The starting design was an 81-residue minibinder against an Hcp family type VI secretion system effector from Tabrizicola sp.

Target sequence: MAVSIYAKFPNGITGEAKQAGHEDEVVILSLSWGVSRPATLTGNSRQTGVPSFSDVSLMKETDSASHDLFMACAKATALDEIVITFVKDAGDEHMDYLQYTLKNCLISSYQVSGSSGGTTATESVSISYTELKALYKKQESDHSGSSDHEAEFDLMARV

Starting design: SYYFIFIFPEPKSEKTLRDVLRYLLERAKRRGLDLSAAMRMAAEQLEETENLEIMLEFLEEQDDPGLREAIEYVREKIRRQ

Modelled complex:
């Protein structure tokens, strides 16, 4: 079963994806993201700090979005909403099964790795945000068919 | 505590695979992560034997003791193919 990742950017920033339902989105080669909560032991008690959410980091090949993302980084352009969708291929169907929605975004870094021999360069893009919401579409198998199960959660709180 | 997610579609080319692995390794180093744990996360998402063999070459080329456990994991996964 193959998985694909697409990013939809606002402000007319478009990529070159051809997947039905995700046309002109940005094709993503990898995504990374992390969260930490420092904890300190003081005497016989535990103190926890505020959770720290990392920027979302993406890899992509150079495409039609590259110039716009570079300029958005250089200008600190406010990007209202970035949607990252994970799609799996189940036979003849392509199913969105996980979607991250990032709100109040900035492109916090943009980097290009050189390529020789006429191949397309790869780039990394980091996204700063104030909210991250995840929608997971759960598949269940039973004898009468599958059912969809949606869950929505807010993974981030601002201090 | 620290929680790190790395997700990538299995690459169709050696160049893309090497680029993604290099990026993950550099990011893990900058963040002070356990290098073998980070690279194992990528290896778990690879199913094609050719890609596992490319990853093994990549890891061995780094000549980094912090990658020993990841190298062992990839070798075993290839053997189970």
């Amino acid at each position: 079963m193959a998985v694909s990742i697409y990013a939809k950017f606002p402000n007319g920033i478009t990529g070159e994806a051809k997947q039905a339902g995700h046309e002109d989105e940005v094709v993503i080669l990898s995504l990374s993201w992390g969260v930490s909560r420092p904890a300190t032991l003081t005497g016989n008690s535990r103190q926890t700090g505020v959770p720290s959410f990392s920027d979302v980091s993406l890899m992509k090949e150079t495409d039609s979005a590259s110039h716009d993302l570079f300029m958005a980084c250089a200008k600190a352009t406010a990007l209202d909403e970035i949607v990252i969708t994970f799609v799996k291929d189940a036979g003849d169907e392509h199913m969105d099964y996980l979607q991250y929605t990032l709100k109040n975004c900035l492109i916090s870094s943009y980097q290009v790795s050189g390529s020789s021999g006429g191949t397309t360069a790869t780039e990394s893009v980091s996204i700063s945000y104030t909210e991250l919401k995840a929608l997971y579409k759960k598949q269940e198998s039973d004898h009468s068919g599958s059912s969809d199960h949606e869950a929505e959660f807010d993974l981030m709180a601002r201090v | 505590s620290y929680y790190f997610i790395f997700i990538f579609p299995e690459p169709k080319s050696e160049k893309t695979l090497r680029d993604v692995l290099r990026y993950l390794l550099e990011r893990a180093k900058r963040r002070g992560l356990d290098l073998s744990a980070a690279m194992r996360m990528a290896a778990e998402q690879l199913e094609e034997t050719e890609n596992l063999e490319i990853m093994l070459e990549f890891l061995e080329e780094q000549d980094d003791p912090g990658l020993r456990e990841a190298i062992e994991y990839v070798r075993e996964k290839i053997r189970r193919q």

The structures here were modelled, and every effect on binding is a computational judgement of the predicted interface, with nothing measured.

The binder's first strand paired with a target strand, with backbone hydrogen bonds from binder Ser1, Tyr3, Ile5 and Ile7 to target Arg37, Val35, Trp33 and Leu31, respectively. Just beyond it, binder Pro9 rested against target Val3 and Ile5. The binder's first helix lay across the neighbouring sheet, reaching target Leu29, Ser32, Ser57, Met59, Thr122 and Ser124. Each step altered the best design so far, called the current lead.

## Step 1: R27Q

With R27Q, the modelled interface improved, and the variant became the current lead. Arg27, on the binder's first helix, had hydrogen-bonded to target Ser32, whereas glutamine only grazed Ser57. The contacts do not explain the gain, though a shorter, neutral side chain may be easier to accommodate among these serines.

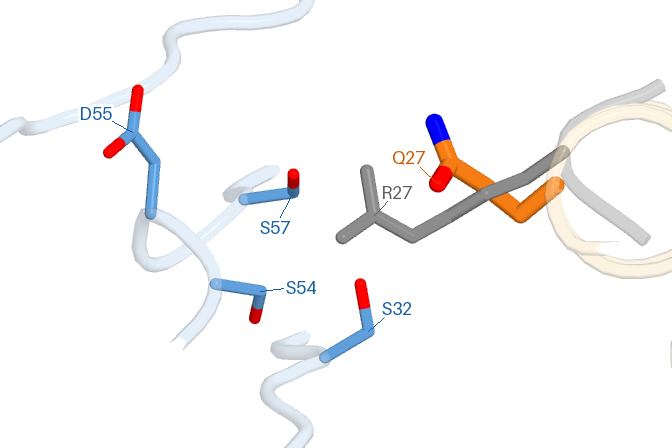
R27Q near target Ser32, Ser54, Asp55 and Ser57, with the old side chain gray, the new one orange and target residues blue. Here and below, any dashes link polar atoms that lie close in one sampled model; a bond that most other predictions lack is treated as absent in the text.

## Step 2: F4Q/V20D

The predicted effect of F4Q/V20D was strongly negative. Binder Phe4 on the strand had lain against target Ser32, and Val20 on the helix against Met59; the variant could not be placed reliably. Losing an aromatic surface or burying a charge could each be costly, but their effects were not separated.

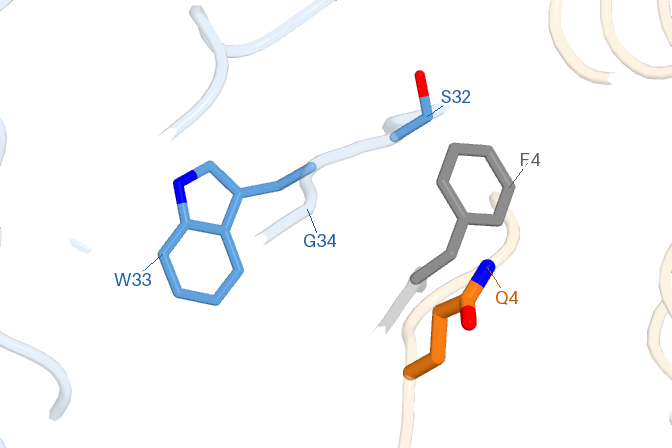
F4Q laid onto the earlier design's pose, beside target Ser32, Trp33 and Gly34.

## Step 3: F6Y

F6Y underperformed badly in silico. Phe6, on the binder's strand, had covered target Ser30 and Ser32, and tyrosine left no dependable pose. Since tyrosine adds only a hydroxyl, the ring's tip may have lacked room or a polar partner.

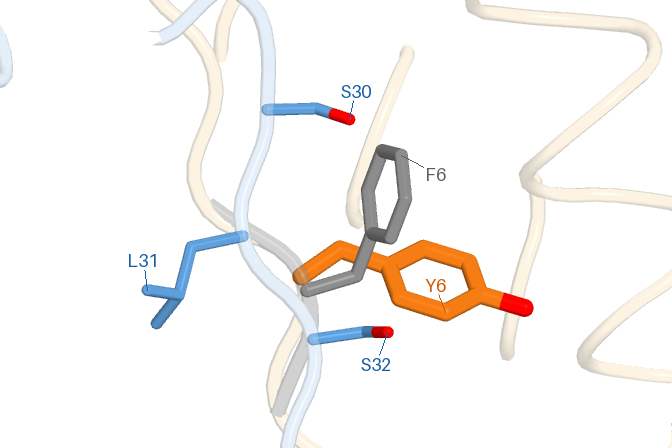
F6Y beside target Ser30, Leu31 and Ser32.

## Step 4: I5Y/R31T

The modelled interface deteriorated sharply with I5Y/R31T. Binder Ile5 had met target Trp33 through both backbone and side chain, while Arg31 on the helix had skimmed Gly34, Ser54, Asp55 and Ser57. The variant's placement was uncertain, so the contacts could not show which change mattered.

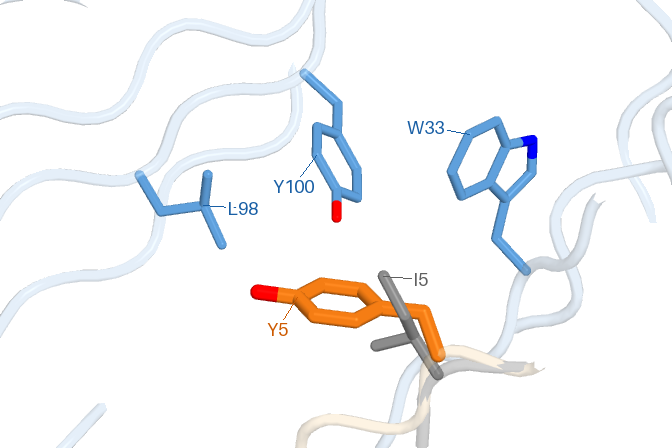
I5Y near target Trp33, Leu98 and Tyr100.

## Step 5: I7T

I7T had a negative predicted effect. Binder Ile7 had paired with the backbone of target Leu31 and nestled against Phe86, while threonine gave no trustworthy arrangement. A smaller, more polar side chain probably filled this hydrophobic site less well.

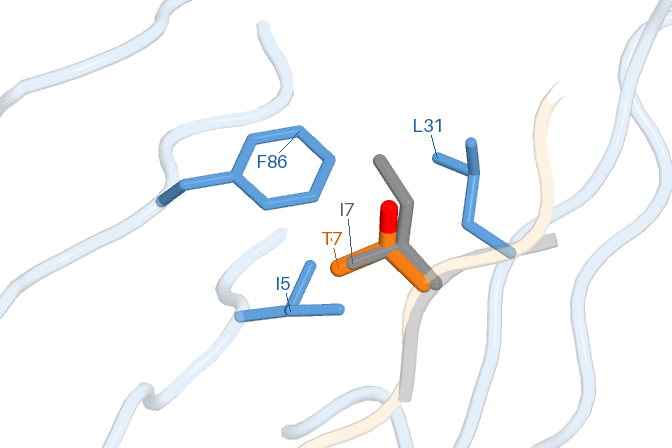
I7T among target Ile5, Leu31 and Phe86.

## Step 6: F6L

Under F6L, the modelled interface deteriorated greatly. Binder Phe6 had spanned target Ser30 and Ser32, but the leucine variant had no convincing pose. Hydrophobicity alone seemed insufficient, and a flat ring may suit the shallow surface these serines form.

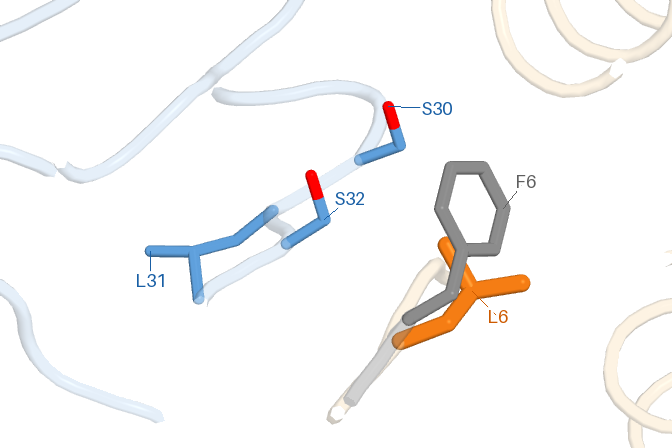
F6L next to target Ser30, Leu31 and Ser32.

## Step 7: Y23N

Y23N outperformed the current lead in silico and replaced it. Tyr23 on the binder's helix had leaned on target Ser57, Met59 and Ser124. Asparagine kept the Met59 contact and hydrogen-bonded to Ser124. Binder Val20 also gained contact with Ser30 and Gln27 bonded to Ser32, while Phe6 lost its packing on Ser32. The smaller residue may have let the helix settle better against the sheet.

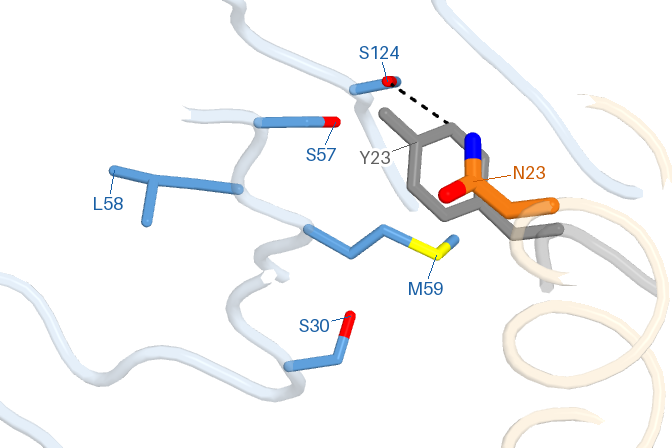
Y23N with target Ser30, Ser57, Met59 and Ser124.

## Step 8: D19N/V20Y

For D19N/V20Y, the predicted effect was heavily negative. On the binder's helix, Asp19 had hydrogen-bonded to target Thr122 and Val20 had sat against Ser30. No reliable pose remained. Removing the charge, crowding the sheet with tyrosine, or both could have been responsible.

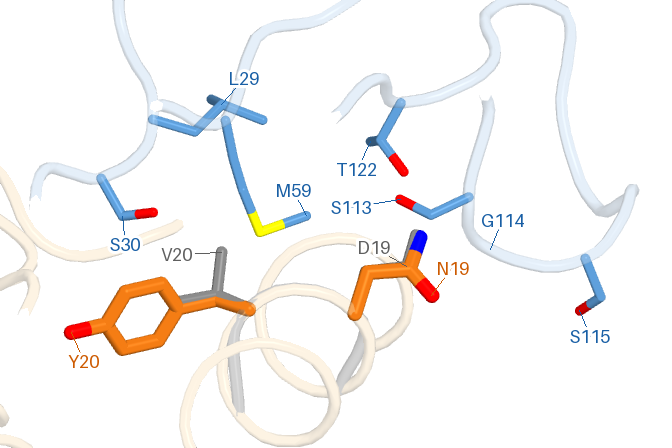
D19N/V20Y laid onto the earlier design's pose, near target Leu29, Ser30, Met59 and Thr122.

## Step 9: Y2N/F8M

Y2N/F8M improved the modelled interface, and both changes were carried forward. Tyr2 on the binder's strand had rested on target Ser36, and Phe8 in the following loop on Ser30. Their replacements made only glancing contact, but binder Ile7 now met target Ile5, and Lys15 met Thr119. Shedding bulk may have eased the fit nearby, although neither change can be credited alone.

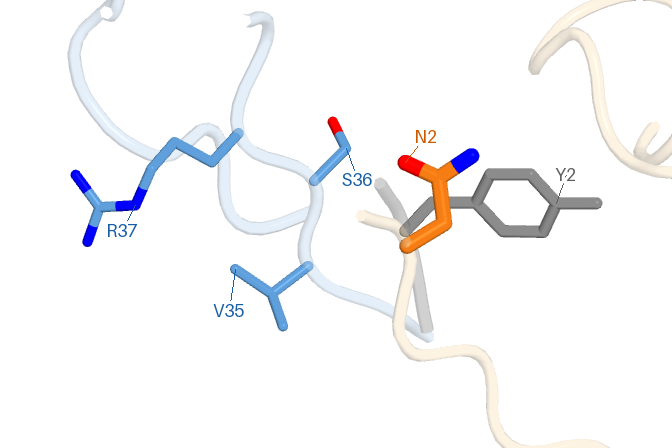
Y2N alongside target Val35, Ser36 and Arg37.

## Step 10: F4Y/I5Y

F4Y/I5Y underperformed in silico. Both binder strand positions kept their partners, target Ser32 and Trp33, and Tyr4 added a hydrogen bond to Ser32. Binder Ile7 gained contact with Trp33, while Arg31 lost a hydrogen bond to Ser54. The extra bulk may have shifted the fit. Both variants containing I5Y had now fared worse, but neither isolated it.

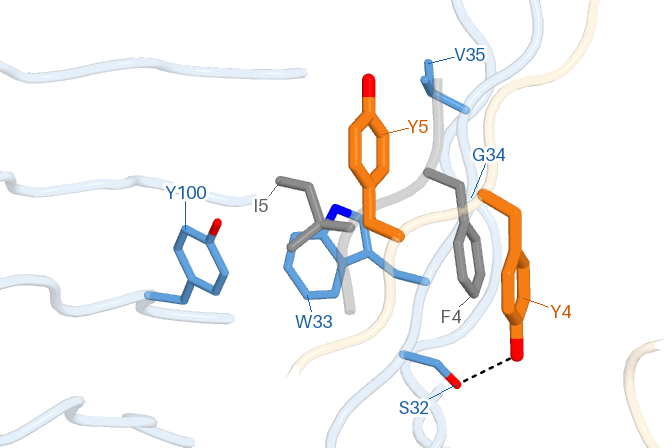
F4Y/I5Y near target Ser32, Trp33, Val35 and Tyr100.

## Step 11: T16V

The predicted effect of T16V was positive, making this variant the current lead. Thr16 on the binder's helix had touched target Leu29; valine kept that contact and also packed against Glu61. Exchanging a hydroxyl for a methyl preserves the branched shape and probably suited the nonpolar leucine better.

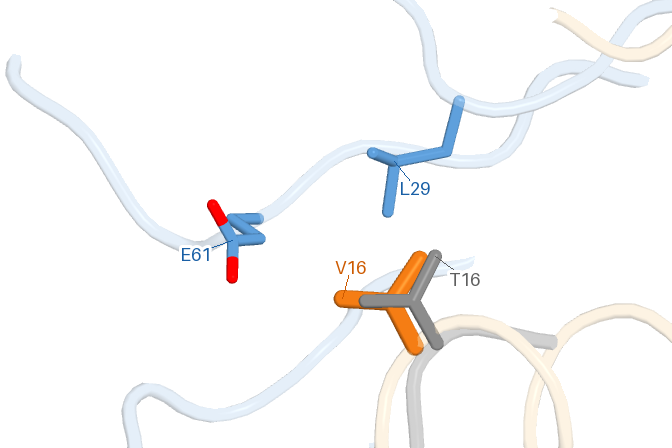
T16V beside target Leu29 and Glu61.

## Step 12: D19Q

With D19Q, the modelled interface deteriorated. Binder Gln19 still touched target Thr122 but lacked aspartate's hydrogen bond to it, and a new bond from binder Lys15 to Thr119 did not compensate. The short carboxylate seemed better placed to engage the threonine.

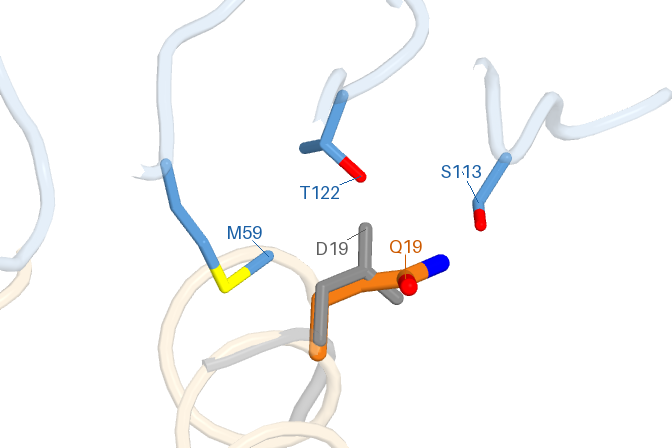
D19Q near target Met59, Ser113 and Thr122.

## Step 13: F6L/P9S

F6L/P9S fell behind the current lead in silico. Binder Leu6 only brushed the strand around target Ser30, which phenylalanine had covered. Ser9 exchanged proline's packing on target Val3 and Ile5 for a backbone hydrogen bond to Leu29. Other contacts shifted too, with binder Lys15 losing its hold on Thr119 and Thr120. The result agreed with the earlier cost of F6L, though a pose survived here and the share due to P9S was unknown.

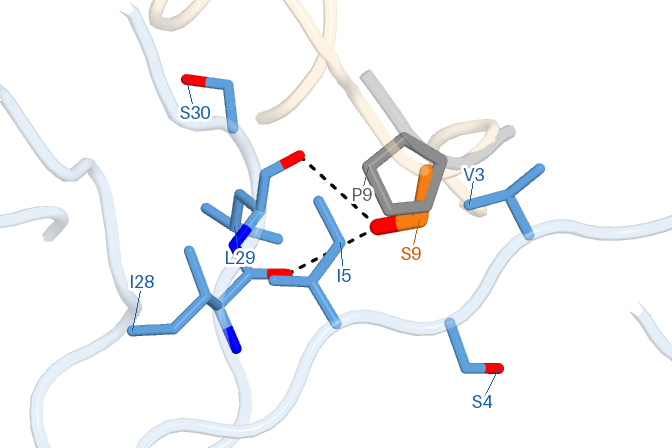
P9S among target Val3, Ile5, Leu29 and Ser30.

## Step 14: N2A

N2A was neutral in silico and was not kept. Like asparagine, alanine near the start of the binder's strand only skimmed target Val35 and Ser36, suggesting that the amide contributed little.

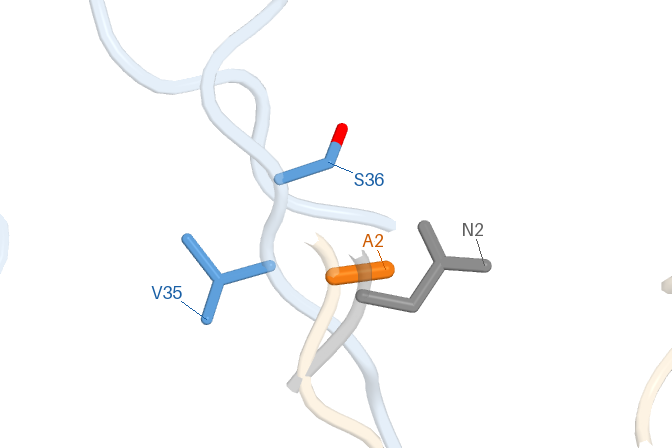
N2A beside target Val35 and Ser36.

## Step 15: E47V

E47V left the modelled interface about as good as before, so the current lead stood. Glu47, in a binder loop, had grazed target Met1, and valine made no consistent contact. Binder Asn23 showed its hydrogen bond to Ser124, which came and went between models. Position 47 appeared peripheral.

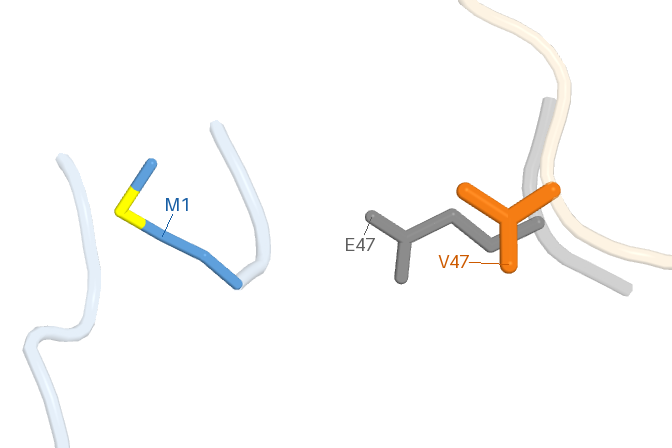
E47V near target Met1.

## Step 16: P9V

The predicted effect of P9V was negligible, and proline was retained. Valine in the binder's loop kept the contacts with target Val3 and Ile5, added Ser4 and Leu29, and bonded to the Leu29 backbone using an amide hydrogen that proline lacks. However, binder Ile7 lost contact with target Ile5, and Val20 with Ser30, so gains and losses may have cancelled.

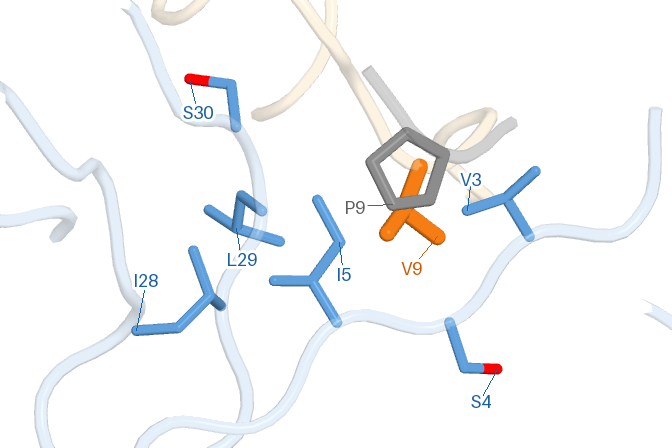
P9V among target Val3, Ser4, Ile5 and Leu29.

## Step 17: D19L

D19L underperformed by a wide margin in silico. Leucine on the binder's helix touched target Thr122 but could not hydrogen-bond to it. Binder Lys15 also lost its bond to the Thr120 backbone, and Val20 its contact with Ser30, although Asn23 bonded to Ser124. As with glutamine, packing alone seemed a poor substitute for aspartate's polar interaction.

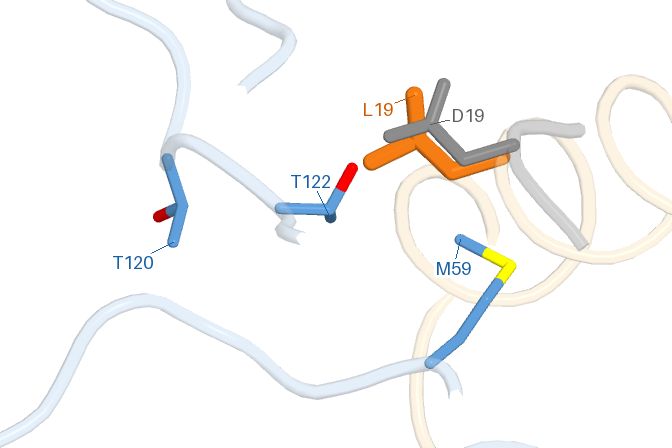
D19L near target Met59, Thr120 and Thr122.

## Step 18: N23Y

The reversal N23Y had a negative predicted effect. Where binder Asn23 had packed against target Met59, tyrosine again spread over Ser57 and Ser124 as well. Broader contact thus brought no benefit, supporting the inference that a compact residue fits better here.

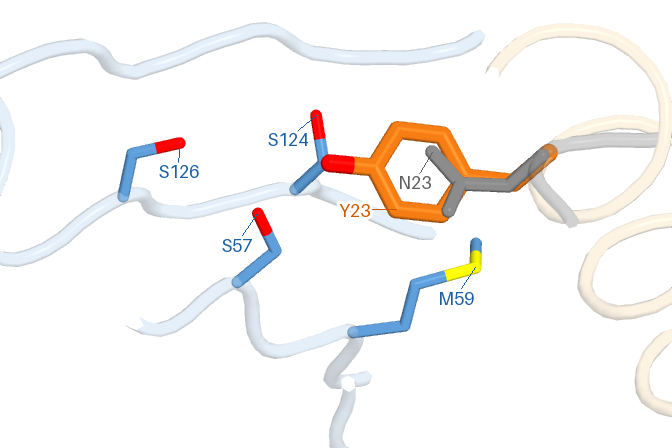
N23Y with target Ser57, Met59, Ser124 and Ser126.

## Step 19: I7H

I7H performed on a par with the current lead in silico and was not adopted. Histidine on the binder's strand kept the backbone bond to target Leu31 and the Phe86 contact. It gave up target Ile5 but packed against Leu31 and hydrogen-bonded to Tyr100. Given the threonine result, polarity seemed acceptable when the side chain filled the site and found a partner.

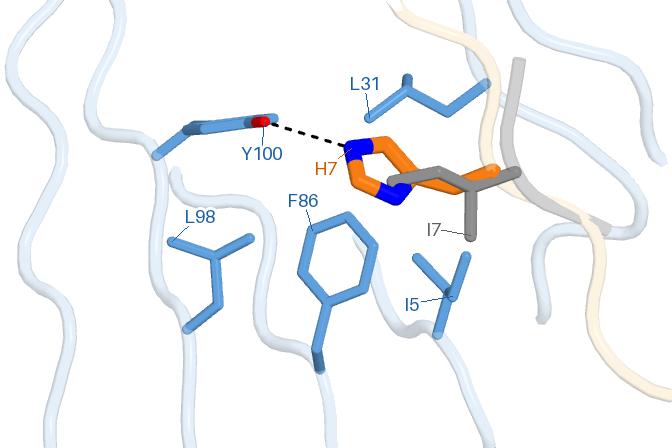
I7H among target Ile5, Leu31, Phe86 and Tyr100.

## What this target wants from a binder

The best design came from step 11 and carried Y2N/F8M/T16V/Y23N/R27Q. It far outperformed the start in silico, with a confidently predicted interface.

Final design: SNYFIFIMPEPKSEKVLRDVLRNLLEQAKRRGLDLSAAMRMAAEQLEETENLEIMLEFLEEQDDPGLREAIEYVREKIRRQ

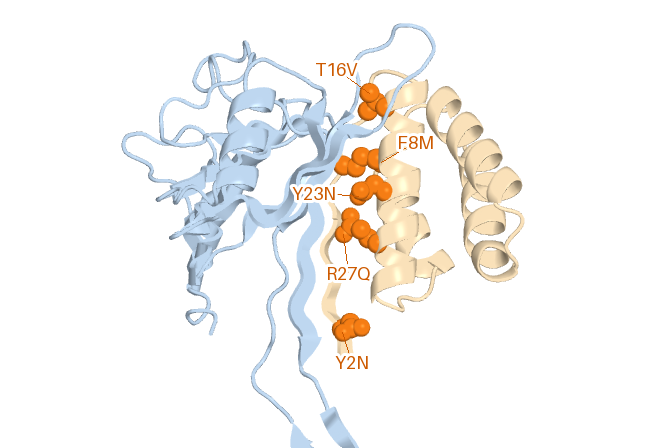
The final complex, with the target pale blue, the binder pale orange and side chains that differ from the start as orange spheres.

The predictions favored a strand paired with target Leu31 to Arg37 through binder positions 1, 3, 5 and 7. They preferred Phe6 over target Ser30, and a substantial side chain, isoleucine or histidine, at position 7 beside Phe86. Proline or valine served at position 9. Phe4, Ile5 and Val20 looked worth keeping, though they were only changed in pairs. Positions 2 and 8 did not need aromatic rings, and position 47 mattered little.

On the helix, the predictions favored nonpolar Val16 against target Leu29, Asp19 bonded to Thr122, compact Asn23 by Met59 and neutral Gln27 near Ser32, with Lys15 reaching the loop at Thr119 and Thr120. They argued against tyrosine or leucine at position 6, threonine at 7, glutamine or leucine at 19, and tyrosine at 23.